# A nanobody against Q12XB4, side chain by side chain

## The starting interface

We begin with a nanobody modelled against our target, the protein with UniProt accession Q12XB4. It sits with its CDR2 loop across a helix and its CDR3 loop along a neighboring stretch of the surface.

Here is the target: MLDFVGLGLFDEKDISLKGLEKIHNADKVYVEFYTSILMGTDLEKMEMLYKKKITVLSREDVEQHAEDWLVDAKDSNVVFLTGGDTMVSTTHVDLRLRAADMGIKTTLIHGASIASAICGLSGLQNYRFGKSVTIPHPYVSNRGVRVVSQTPYDTIKNNIEAGLHTAVFLDIDKDKGYMTVNQAMEILLEVEGKLGEGVMVDRLAVGIARAGSPSPVVKADYIEALRDYYLGGPLHIVVIPAELHFVEAEALVKLAGAPEGILENID

And here is the starting design: EVQLVESGGGVVQPGGSLRLSCAASGFTVSDYYLYWYRQAAGIERELIASIYSYGTTYYVDSVKGRFTISRDNSENTMYLQMNSLRAEDTGLYYCARVKYTYDSSGYRRYHFDHWGQGTLVTVSS

Folding the sequences together gives this model.
């Protein structure tokens, strides 16, 4: 039997009681860390709390060599751990399909997903979100030319025109590190300077840091001001609201410190 | 010791080009926000372009499309390429290093802690 268990947002304590019960009853416990990062924990802390040895699988183990460890689920209880919620923003449905072809029963034990957490933290309605996008770190090409992706700007523009909010994920790179909200605002303003379409002019943004931690930060302000706001350590995410309903605007003012003037535009 | 030394100024005809350099010592240019300012006679210094530590750039409207700020981290030098020069571009050009602190509300307050001596650009018909 193969149980997929979500680890939630931040640390080893975010696992559900059902997830922990599955681990305790498991003969084998596997984890992958390549689709998501839990900033508040590490393998040692997880093994100490869960009282189980946990084997880390690489992307290759999961995507190319799955049958080497899936076979254990024919005759024993196997748990596969993923950060956040299982299946969300992953290709792990392929593992469920391979397991089915092998006659292996699968279950999903859900964890909290960042996709839902940003809605609660910001007060923005989940059904009013459009296509999400990632802002990649700018880089210098082999020809010495600075490359800054225009795709995040265009995605935000299209969502705003459709009346939809945008969840904006921020790049992670071994050399450049975890992109901050400050850097993301700088990039969006740089692209605005090139295009001149006004999408980022007087535009509200929401910066969110350390969702799921004991001390998350949620700050809303205009992009130019948010560029200069300290959110602390990683991981950061941005939300760009489109047209706000009154309750959404009130939530941003009262819960995220948005300028009170945004309430005037709703009346 | 932190120092900023501008060079590359001179006399040029309208429509001409100049490249200014700001050689830095005592710090790494990629670790700071760096600004170009100019000062016409009898006027306060005005910001014209900036390059942030992350490499993003900003330009005021009067120079956008004509001036390009850049840096070379191996030479620890910032540059200002000025094209399509106009008489109103005449002035003393400074580079400056910027640092910031956070105020009690969590927002950055910018401080200019080092300036160069300036390099003179004259655009004359």
């Amino acid at each position: 039997m193969l149980d997929f268990v979500g680890l939630g947002l931040f640390d080893e304590k975010d696992i559900s009681l059902k997830g922990l019960e599955k681990i305790h009853n498991a003969d084998k416990v596997y984890v992958e860390f390549y689709t998501s990062i839990l900033m508040g924990t590490d393998l040692e802390k997880m093994e100490m709390l869960y009282k189980k040895k946990i084997t880390v699988l690489s992307r290759e183990d999961v995507e190319q060599h799955a049958e080497d460890w899936l076979v254990d689920a024919k005759d024993s209880n196997v748990v596969f751990l993923t950060g956040g919620d299982t299946m969300v923003s992953t290709t792990h449905v392929d593992l469920r399909l391979r397991a089915a072809d092998m006659g292996i029963k699968t279950t999903l034990i859900h964890g909290a997903s960042i996709a839902s957490a940003i809605c609660g933290l910001s007060g923005l309605q989940n059904y009013r979100f459009g296509k999400s996008v990632t802002i990649p770190h700018p880089y210098v090409s082999n020809r010495g030319v600075r490359v800054v992706s225009q795709t995040p700007y265009d995605t935000i523009k299209n969502n705003i025109e459709a009346g939809l909010h945008t969840a904006v994920f921020l790049d992670i790179d071994k050399d450049k590190g975890y992109m901050t909200v400050n850097q993301a605002m700088e990039i969006l303003l740089e692209v605005e300077g090139k295009l001149g379409e006004g999408v980022m002019v007087d535009r509200l943004a929401v910066g969110i840091a350390r969702a799921g931690s004991p001390s998350p930060v949620v700050k809303a302000d205009y992009i130019e001001a948010l560029r200069d706001y300290y959110l602390g350590g990683p991981l950061h995410i941005v939300v760009i609201p489109a047209e706000l309903h009154f309750v959404e605007a009130e939530a941003l003012v009262k819960l995220a410190g948005a300028p009170e003037g945004i309430l005037e535009n709703i009346d | 010791e932190v120092q900023l030394v501008e060079s590359g100024g001179g006399v040029v005809q309208p429509g001409g080009s100049l490249r200014l350099s700001c050689a830095a010592s005592g710090f790494t240019v990629s670790d700071y926000y760096l600004y170009w300012y100019r000062q016409a006679a009898g006027i306060e210094r005005e910001l014209i372009a900036s390059i942030y530590s992350y490499g993003t750039t900003y330009y005021v409207d009067s120079v956008k499309g004509r001036f390009t700020i850049s840096r070379d981290n191996s030479e620890n030098t910032m540059y200002l390429q000025m094209n399509s020069l106009r008489a109103e571009d005449t002035g003393l050009y400074y580079c400056a290093r910027v640092k910031y602190t956070y105020d009690s509300s969590g927002y950055r307050r910018y401080h200019f802690d080092h300036w160069g001596q300036g390099t003179l650009v004259t655009v004359s018909s």

Numbering runs sequentially along each chain rather than by an antibody scheme. Three binder residues converge on the target's Glu186: Tyr33 and Thr56 hydrogen-bond to it, and Tyr52 leans against it. Next door, binder Tyr54 reaches target His137. In CDR3, binder Gly106 and Arg108 pair their backbones with those of target Tyr230 and Asp228, flanked by the binder's Tyr102, Tyr107 and Tyr110.

Each mutant is built on the running best and compared with it. All structures and outcomes here come from computation, and none from experiment.

## CDR2 and the edge of CDR3

We start with Ser50→Tyr/Tyr102→Trp, which is strongly disfavored by the calculation. Binder Ser50 has no consistent partner, while Tyr102 rests against target Tyr230. Both edits add bulk, so crowding is conceivable, but we lack the mutant's contacts and cannot separate the two effects. We keep the starting design.

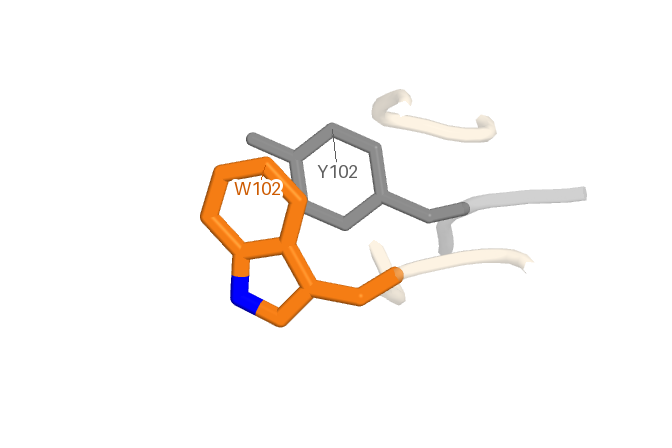
Tyr102→Trp, with the old binder laid onto the new pose, shows the old side chain in gray and the new in orange; target residues, blue in these close-ups, are too distant to draw here. The close-ups each come from a single predicted structure, whose polar contacts are dashed; only those that persist from model to model count as bonds in the text.

Next comes Tyr54→Asn, and the calculation disfavors it heavily. The binder's tyrosine hydrogen-bonds to target His137 and lies against His137, Pro138, Gln183 and Ile187. With asparagine, no reliable pose emerges. An amide can still form hydrogen bonds, so the likely losses are the ring's reach and broad packing surface.

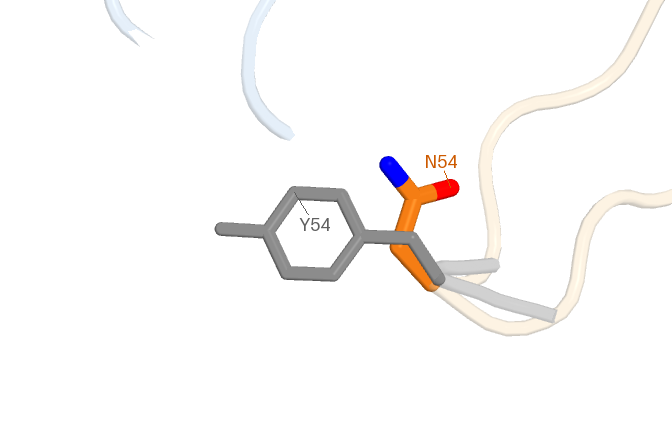
Tyr54→Asn is shown with the old binder superimposed on the new pose and no target residue in range.

Ser50→Phe/Thr57→His/Tyr58→Phe is slightly disfavored. Of the three original binder residues, only Thr57 so much as grazes the target, at Glu190. The mutant cannot be placed with confidence, so contacts don't explain this small setback, and the starting design remains the running best.

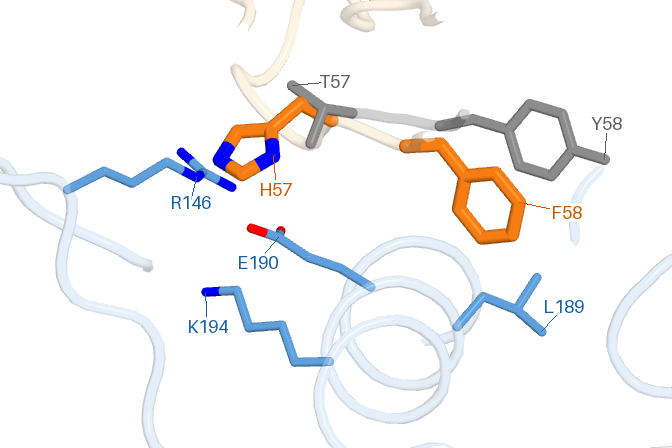
Thr57→His/Tyr58→Phe appears with target Arg146, Leu189, Glu190 and Lys194.

## Around the target's Glu186 and Arg227

Now take Tyr52→Trp, which is favored by the calculation. The binder's tyrosine lies against target Glu186, and tryptophan keeps that contact while extending to Arg227. Glutamate and arginine both have methylene groups on which a ring can rest, and the larger ring plausibly helps by spanning the two. This mutant becomes the running best.

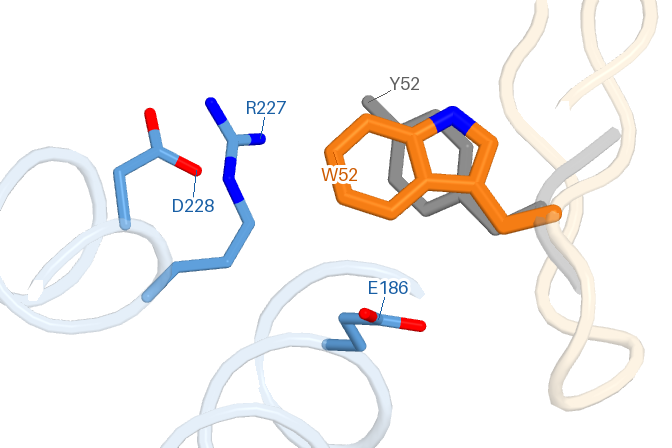
Tyr52→Trp is drawn beside target Glu186, Arg227 and Asp228.

With Trp52→Tyr/Thr56→Ile, we get a strongly disfavored mutant. Binder Thr56 hydrogen-bonds to target Glu186 and touches Glu190, whereas the mutant has no dependable pose. Returning to Tyr52 gives up the previous gain, but the size of the drop suggests a further cost at position 56. Isoleucine would put a larger, purely nonpolar group where a hydroxyl serves a carboxylate.

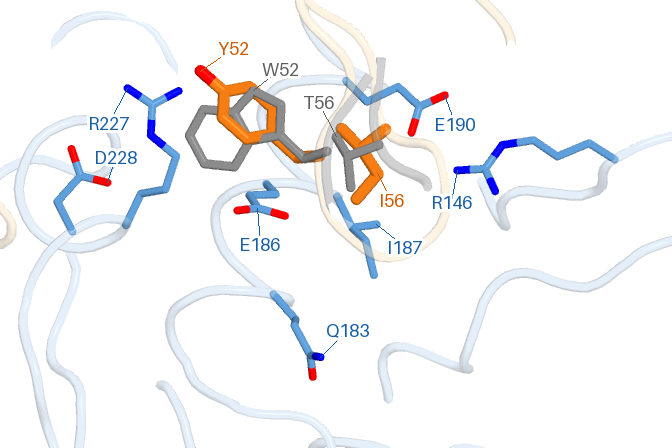
Trp52→Tyr/Thr56→Ile is shown among target residues including Glu186, Ile187, Glu190 and Arg227.

The calculation also disfavors Trp52→Tyr/Ser53→His by a wide margin. Again we remove the tryptophan that spans target Glu186 and Arg227, and again the pose is uncertain. Binder Ser53 makes no regular contact, but it sits right before Tyr54, so a bulky histidine might disturb the turn that presents that ring.

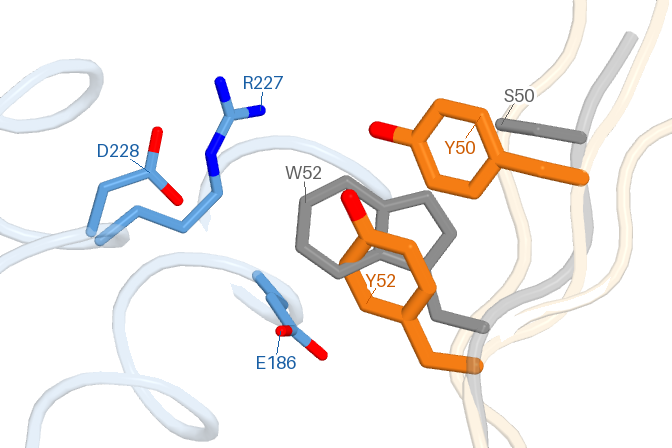
Trp52→Tyr/Ser53→His appears with target Glu186, Arg227 and Asp228.

Consider Ser50→Tyr/Trp52→Tyr/Tyr58→Trp: it is disfavored. Binder position 52 keeps target Glu186 but loses Arg227, which the new Tyr50 only brushes, and Trp58 finds no lasting partner. Elsewhere, binder Thr56 loses target Glu190, while binder Lys64 meets target Gly193 and binder Arg108 forms a salt bridge with target Glu186. Those additions apparently fail to compensate, and we stay with the Trp52 design.

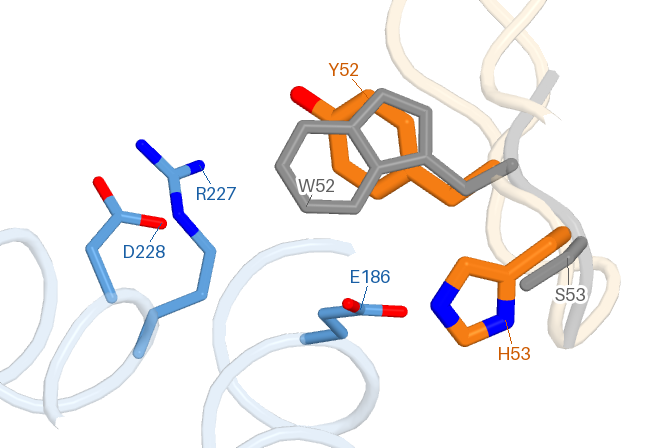
Ser50→Tyr/Trp52→Tyr is drawn with target Glu186, Arg227 and Asp228.

Now consider Ser50→Tyr/Trp52→Tyr/Tyr58→Arg, which the calculation favors. Where binder Tyr58 had no stable contact, Arg58 lies against target Leu189 and forms a salt bridge with Glu224, despite the like charge of Arg227 nearby. Binder Tyr52 touches target Glu186 and Arg227 and hydrogen-bonds to the latter, which Tyr50 skims. Binder Thr56 also gains target Ile187.

This mutant differs from the previous one only at position 58, so we can credit arginine over tryptophan in this setting, probably because its flexible chain finds partners that the rigid ring misses. All three edits carry forward.

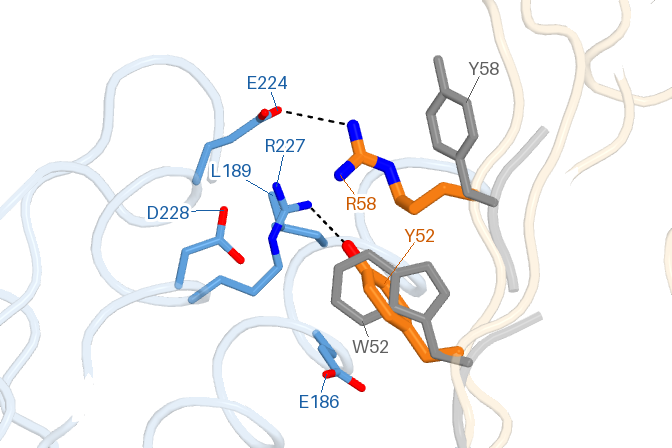
Trp52→Tyr/Tyr58→Arg is shown with target Glu186, Leu189, Glu224, Arg227 and Asp228.

## Along the helix under CDR2

Phe27→Leu/Thr57→Tyr/Arg58→Phe is favored and becomes the running best. Binder Phe58 gives up the salt bridge, but removes a positive charge near target Arg227 and spreads over Glu186, Leu189 and Glu190. Binder position 57 goes from grazing target Glu190 to lying against Arg146, Glu190 and Lys194, with a hydrogen bond to the lysine. Binder Tyr52 loses its hydrogen bond to target Arg227, and position 27 stays out of contact. Broader coverage of the helix is a reasonable explanation, though no single edit can claim it.

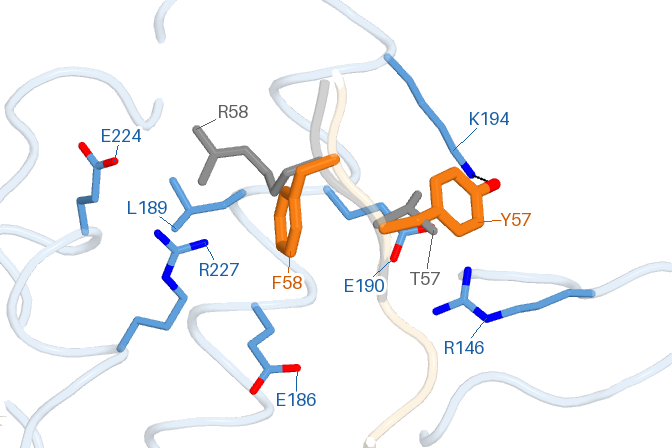
Thr57→Tyr/Arg58→Phe appears among target residues including Arg146, Glu186, Leu189, Glu190 and Lys194.

For Leu27→Phe/Thr56→Ser/Tyr57→His, the calculation has no clear preference. Binder Ser56 keeps the hydrogen bond to target Glu186 but, lacking threonine's methyl group, loses Ile187 and Glu190. Binder His57 trades the tyrosine's contacts for a hydrogen bond to target Glu190, and position 27 remains uninvolved. Binder Lys64 gains target Gly193, while binder Gly55 and Arg108 let go of target Arg146 and Asn182, respectively. Gains and losses may cancel, and the running best stands.

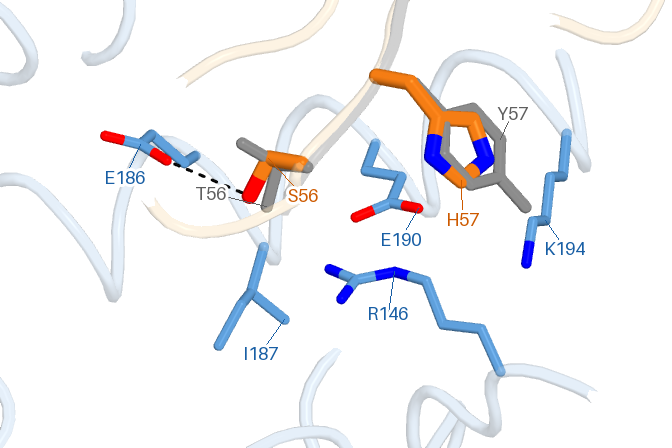
Thr56→Ser/Tyr57→His is drawn with target Arg146, Glu186, Ile187, Glu190 and Lys194.

Our next mutant, Tyr54→Ile/Phe58→Asn, is sharply disfavored. Of the tyrosine's whole patch, binder Ile54 retains only target Gln183. Binder Asn58 hydrogen-bonds to the backbone of target Leu189 but loses the ring's packing. Binder Tyr52 and Thr56 also slip off target Arg227 and Glu190, although binder Tyr33 and Lys64 pick up target Glu186 and Gly193. We cannot divide the blame, but both replacements of Tyr54 fit a need for a long, flat side chain there.

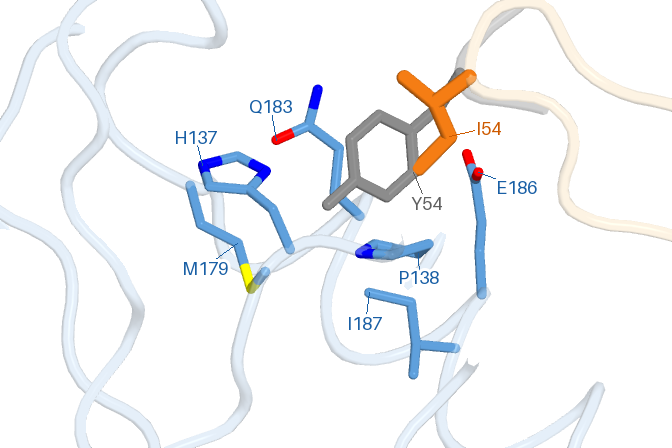
Tyr54→Ile is shown with target His137, Pro138, Met179, Gln183, Glu186 and Ile187.

Then we have Leu27→Phe/Tyr57→His/Ser105→Thr, favored by the calculation. The contacts don't tell us why. Binder His57 only skims target Arg146 and Glu190, losing the tyrosine's bond to Lys194. Binder position 105 brushes target Tyr229 either way, and position 27 still has no partner. The earlier mutant with Phe27 and His57 differs at both 56 and 105, so either could account for the contrast. We carry all three edits forward.

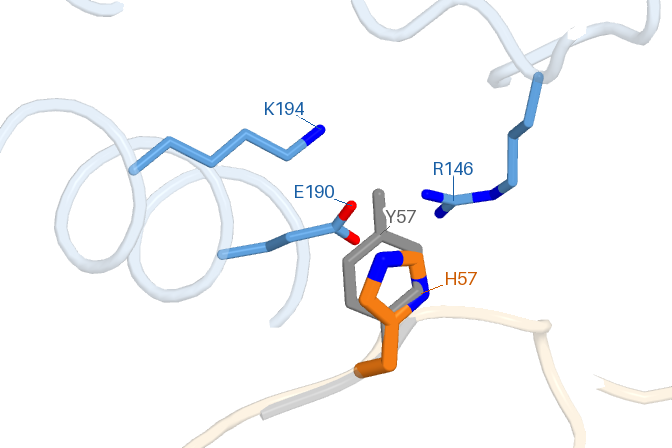
Tyr57→His appears beside target Arg146, Glu190 and Lys194.

## CDR3 and its neighboring loops

Moving to Gly106→Ile, we find it strongly disfavored. Binder Gly106 shares a backbone hydrogen bond with target Tyr230, and the mutant yields no trustworthy pose. Why should a side chain matter to a backbone bond? Glycine permits close approaches and backbone angles that a branched residue resists, and this loop may depend on that freedom.

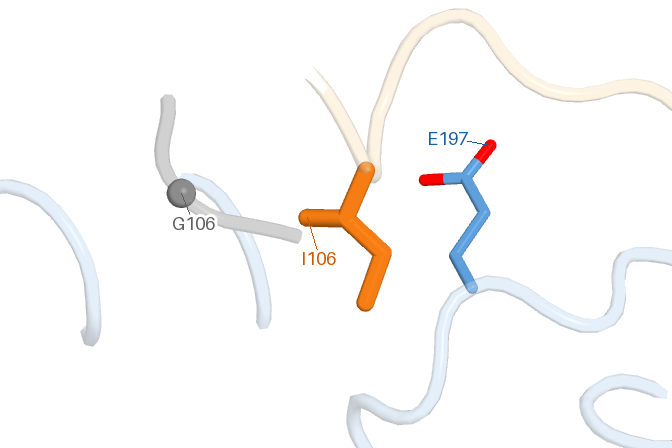
Gly106→Ile is shown with target Glu197, the old binder laid onto the new pose.

The calculation disfavors Thr56→Ser/Thr105→Ser/Arg109→Lys. Binder Ser56 again holds target Glu186 while losing Ile187 and Glu190, and binder Tyr52 loses target Arg227. Binder position 105 still grazes target Tyr229, and neither residue at 109 engages the target. The visible losses are in CDR2, which suggests that threonine's methyl group is useful, even if other edits may have masked its absence earlier.

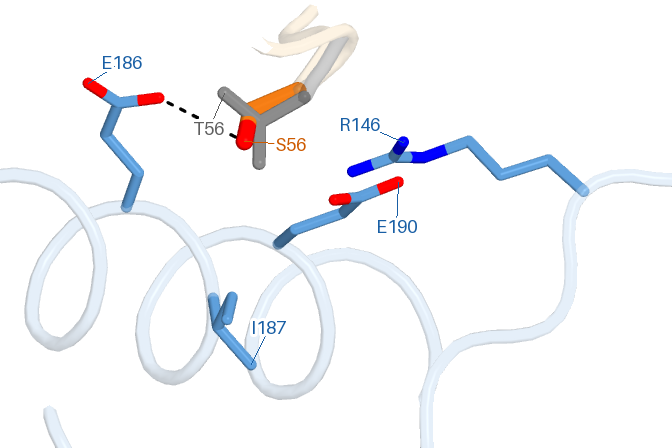
Thr56→Ser is drawn with target Arg146, Glu186, Ile187 and Glu190.

Lys99→Arg/Thr105→Ser/Arg109→Lys comes out about level, so the running best stays. Binder positions 99 and 109 have no persistent contact before or after, and 105 keeps its light touch on target Tyr229. Two of these edits also occur in the previous mutant, which strengthens the inference that Ser56 is responsible for the loss there.

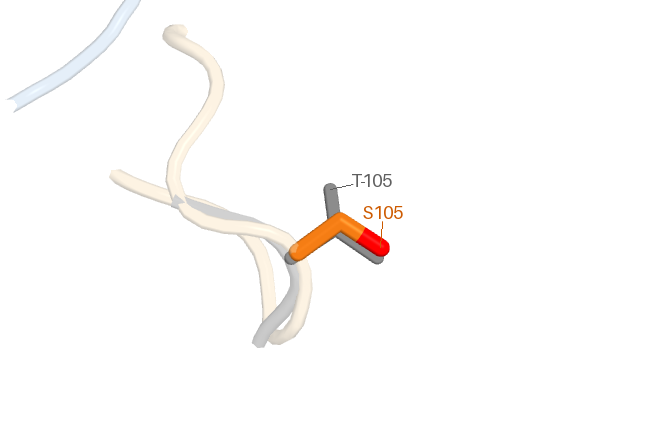
Thr105→Ser is shown with no target residue near enough to draw.

Turn to Tyr107→Trp, which is heavily disfavored. The binder's tyrosine hydrogen-bonds to target Lys219 and Asp221 while nestling against Lys219, Ala225 and Tyr229. With tryptophan, the pose is unreliable. A hydroxyl can both accept a bond from lysine and donate one to aspartate, whereas tryptophan's ring nitrogen only donates, and its larger ring may not fit.

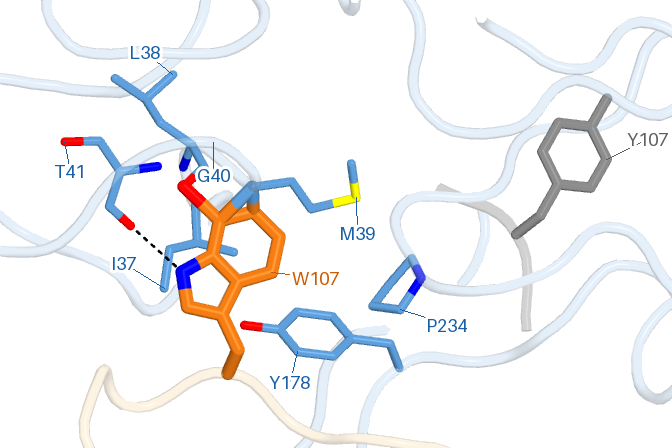
Tyr107→Trp, with the old binder laid onto the new pose, appears near target Ile37, Leu38, Met39, Gly40, Thr41, Tyr178 and Pro234.

Val29→Ile/Thr105→Ser is neither favored nor disfavored to any clear degree. Binder position 29 has no regular partner with either side chain, and 105 brushes target Tyr229 as before. These conservative edits seem to be tolerated, but we carry neither forward.

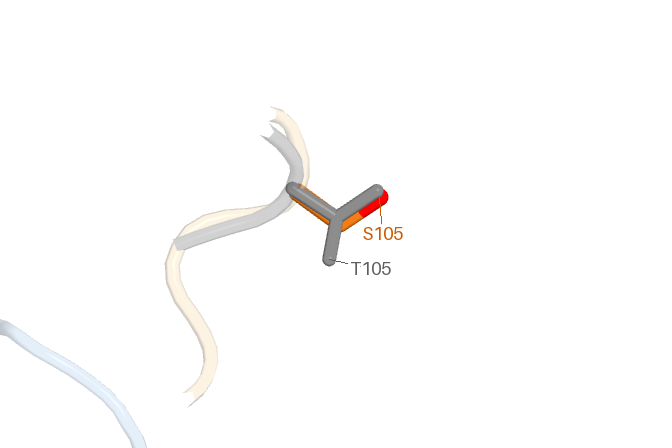
Thr105→Ser appears with no target residue within drawing range.

## The whole interface

The overall best is the design reached through Leu27→Phe/Tyr57→His/Ser105→Thr: EVQLVESGGGVVQPGGSLRLSCAASGFTVSDYYLYWYRQAAGIERELIAYIYSYGTHFYVDSVKGRFTISRDNSENTMYLQMNSLRAEDTGLYYCARVKYTYDSTGYRRYHFDHWGQGTLVTVSS

Its net edits are Ser50→Tyr/Thr57→His/Tyr58→Phe/Ser105→Thr. The calculation strongly favors it over the start, and its interface is predicted with confidence, though whether it binds is unknown. Notice that the slightly disfavored Ser50→Phe/Thr57→His/Tyr58→Phe mutant differs from it only at 50 and 105. Position 105 seems tolerant, which hints that Tyr50 matters more than its faint contact suggests, but no mutant isolates it.

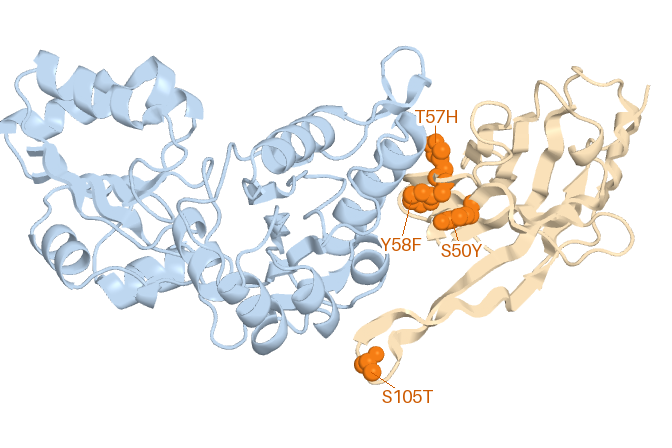
The whole final complex shows the target in pale blue and the binder in pale orange, with side chains that differ from the start as orange spheres.

So what does this target want? In CDR2, the predictions favor broad packing around the target's Glu186. That means an aromatic ring at binder position 52 that also reaches target Arg227, a tyrosine at 54 extending to target His137, and a threonine at 56 offering both a hydroxyl and a methyl group. At binder position 58, they favor a side chain that reaches target Leu189, as phenylalanine and arginine each do with suitable neighbors. Histidine and tyrosine both appear at 57 in favored combinations.

In CDR3, the predictions favor keeping binder Gly106, with its backbone bond to target Tyr230, and binder Tyr107, with its bonds to target Lys219 and Asp221. Binder Tyr102 on target Tyr230, and binder Arg108 and Tyr110 on target Asp228, complete the interface, although none is varied alone.

The predictions argue against shrinking binder position 54 or enlarging 106 or 107 and, less directly, against adding bulk at 53 or replacing Thr56. Conservative edits at 29, 99, 105 and 109 appear to make little difference to predicted binding.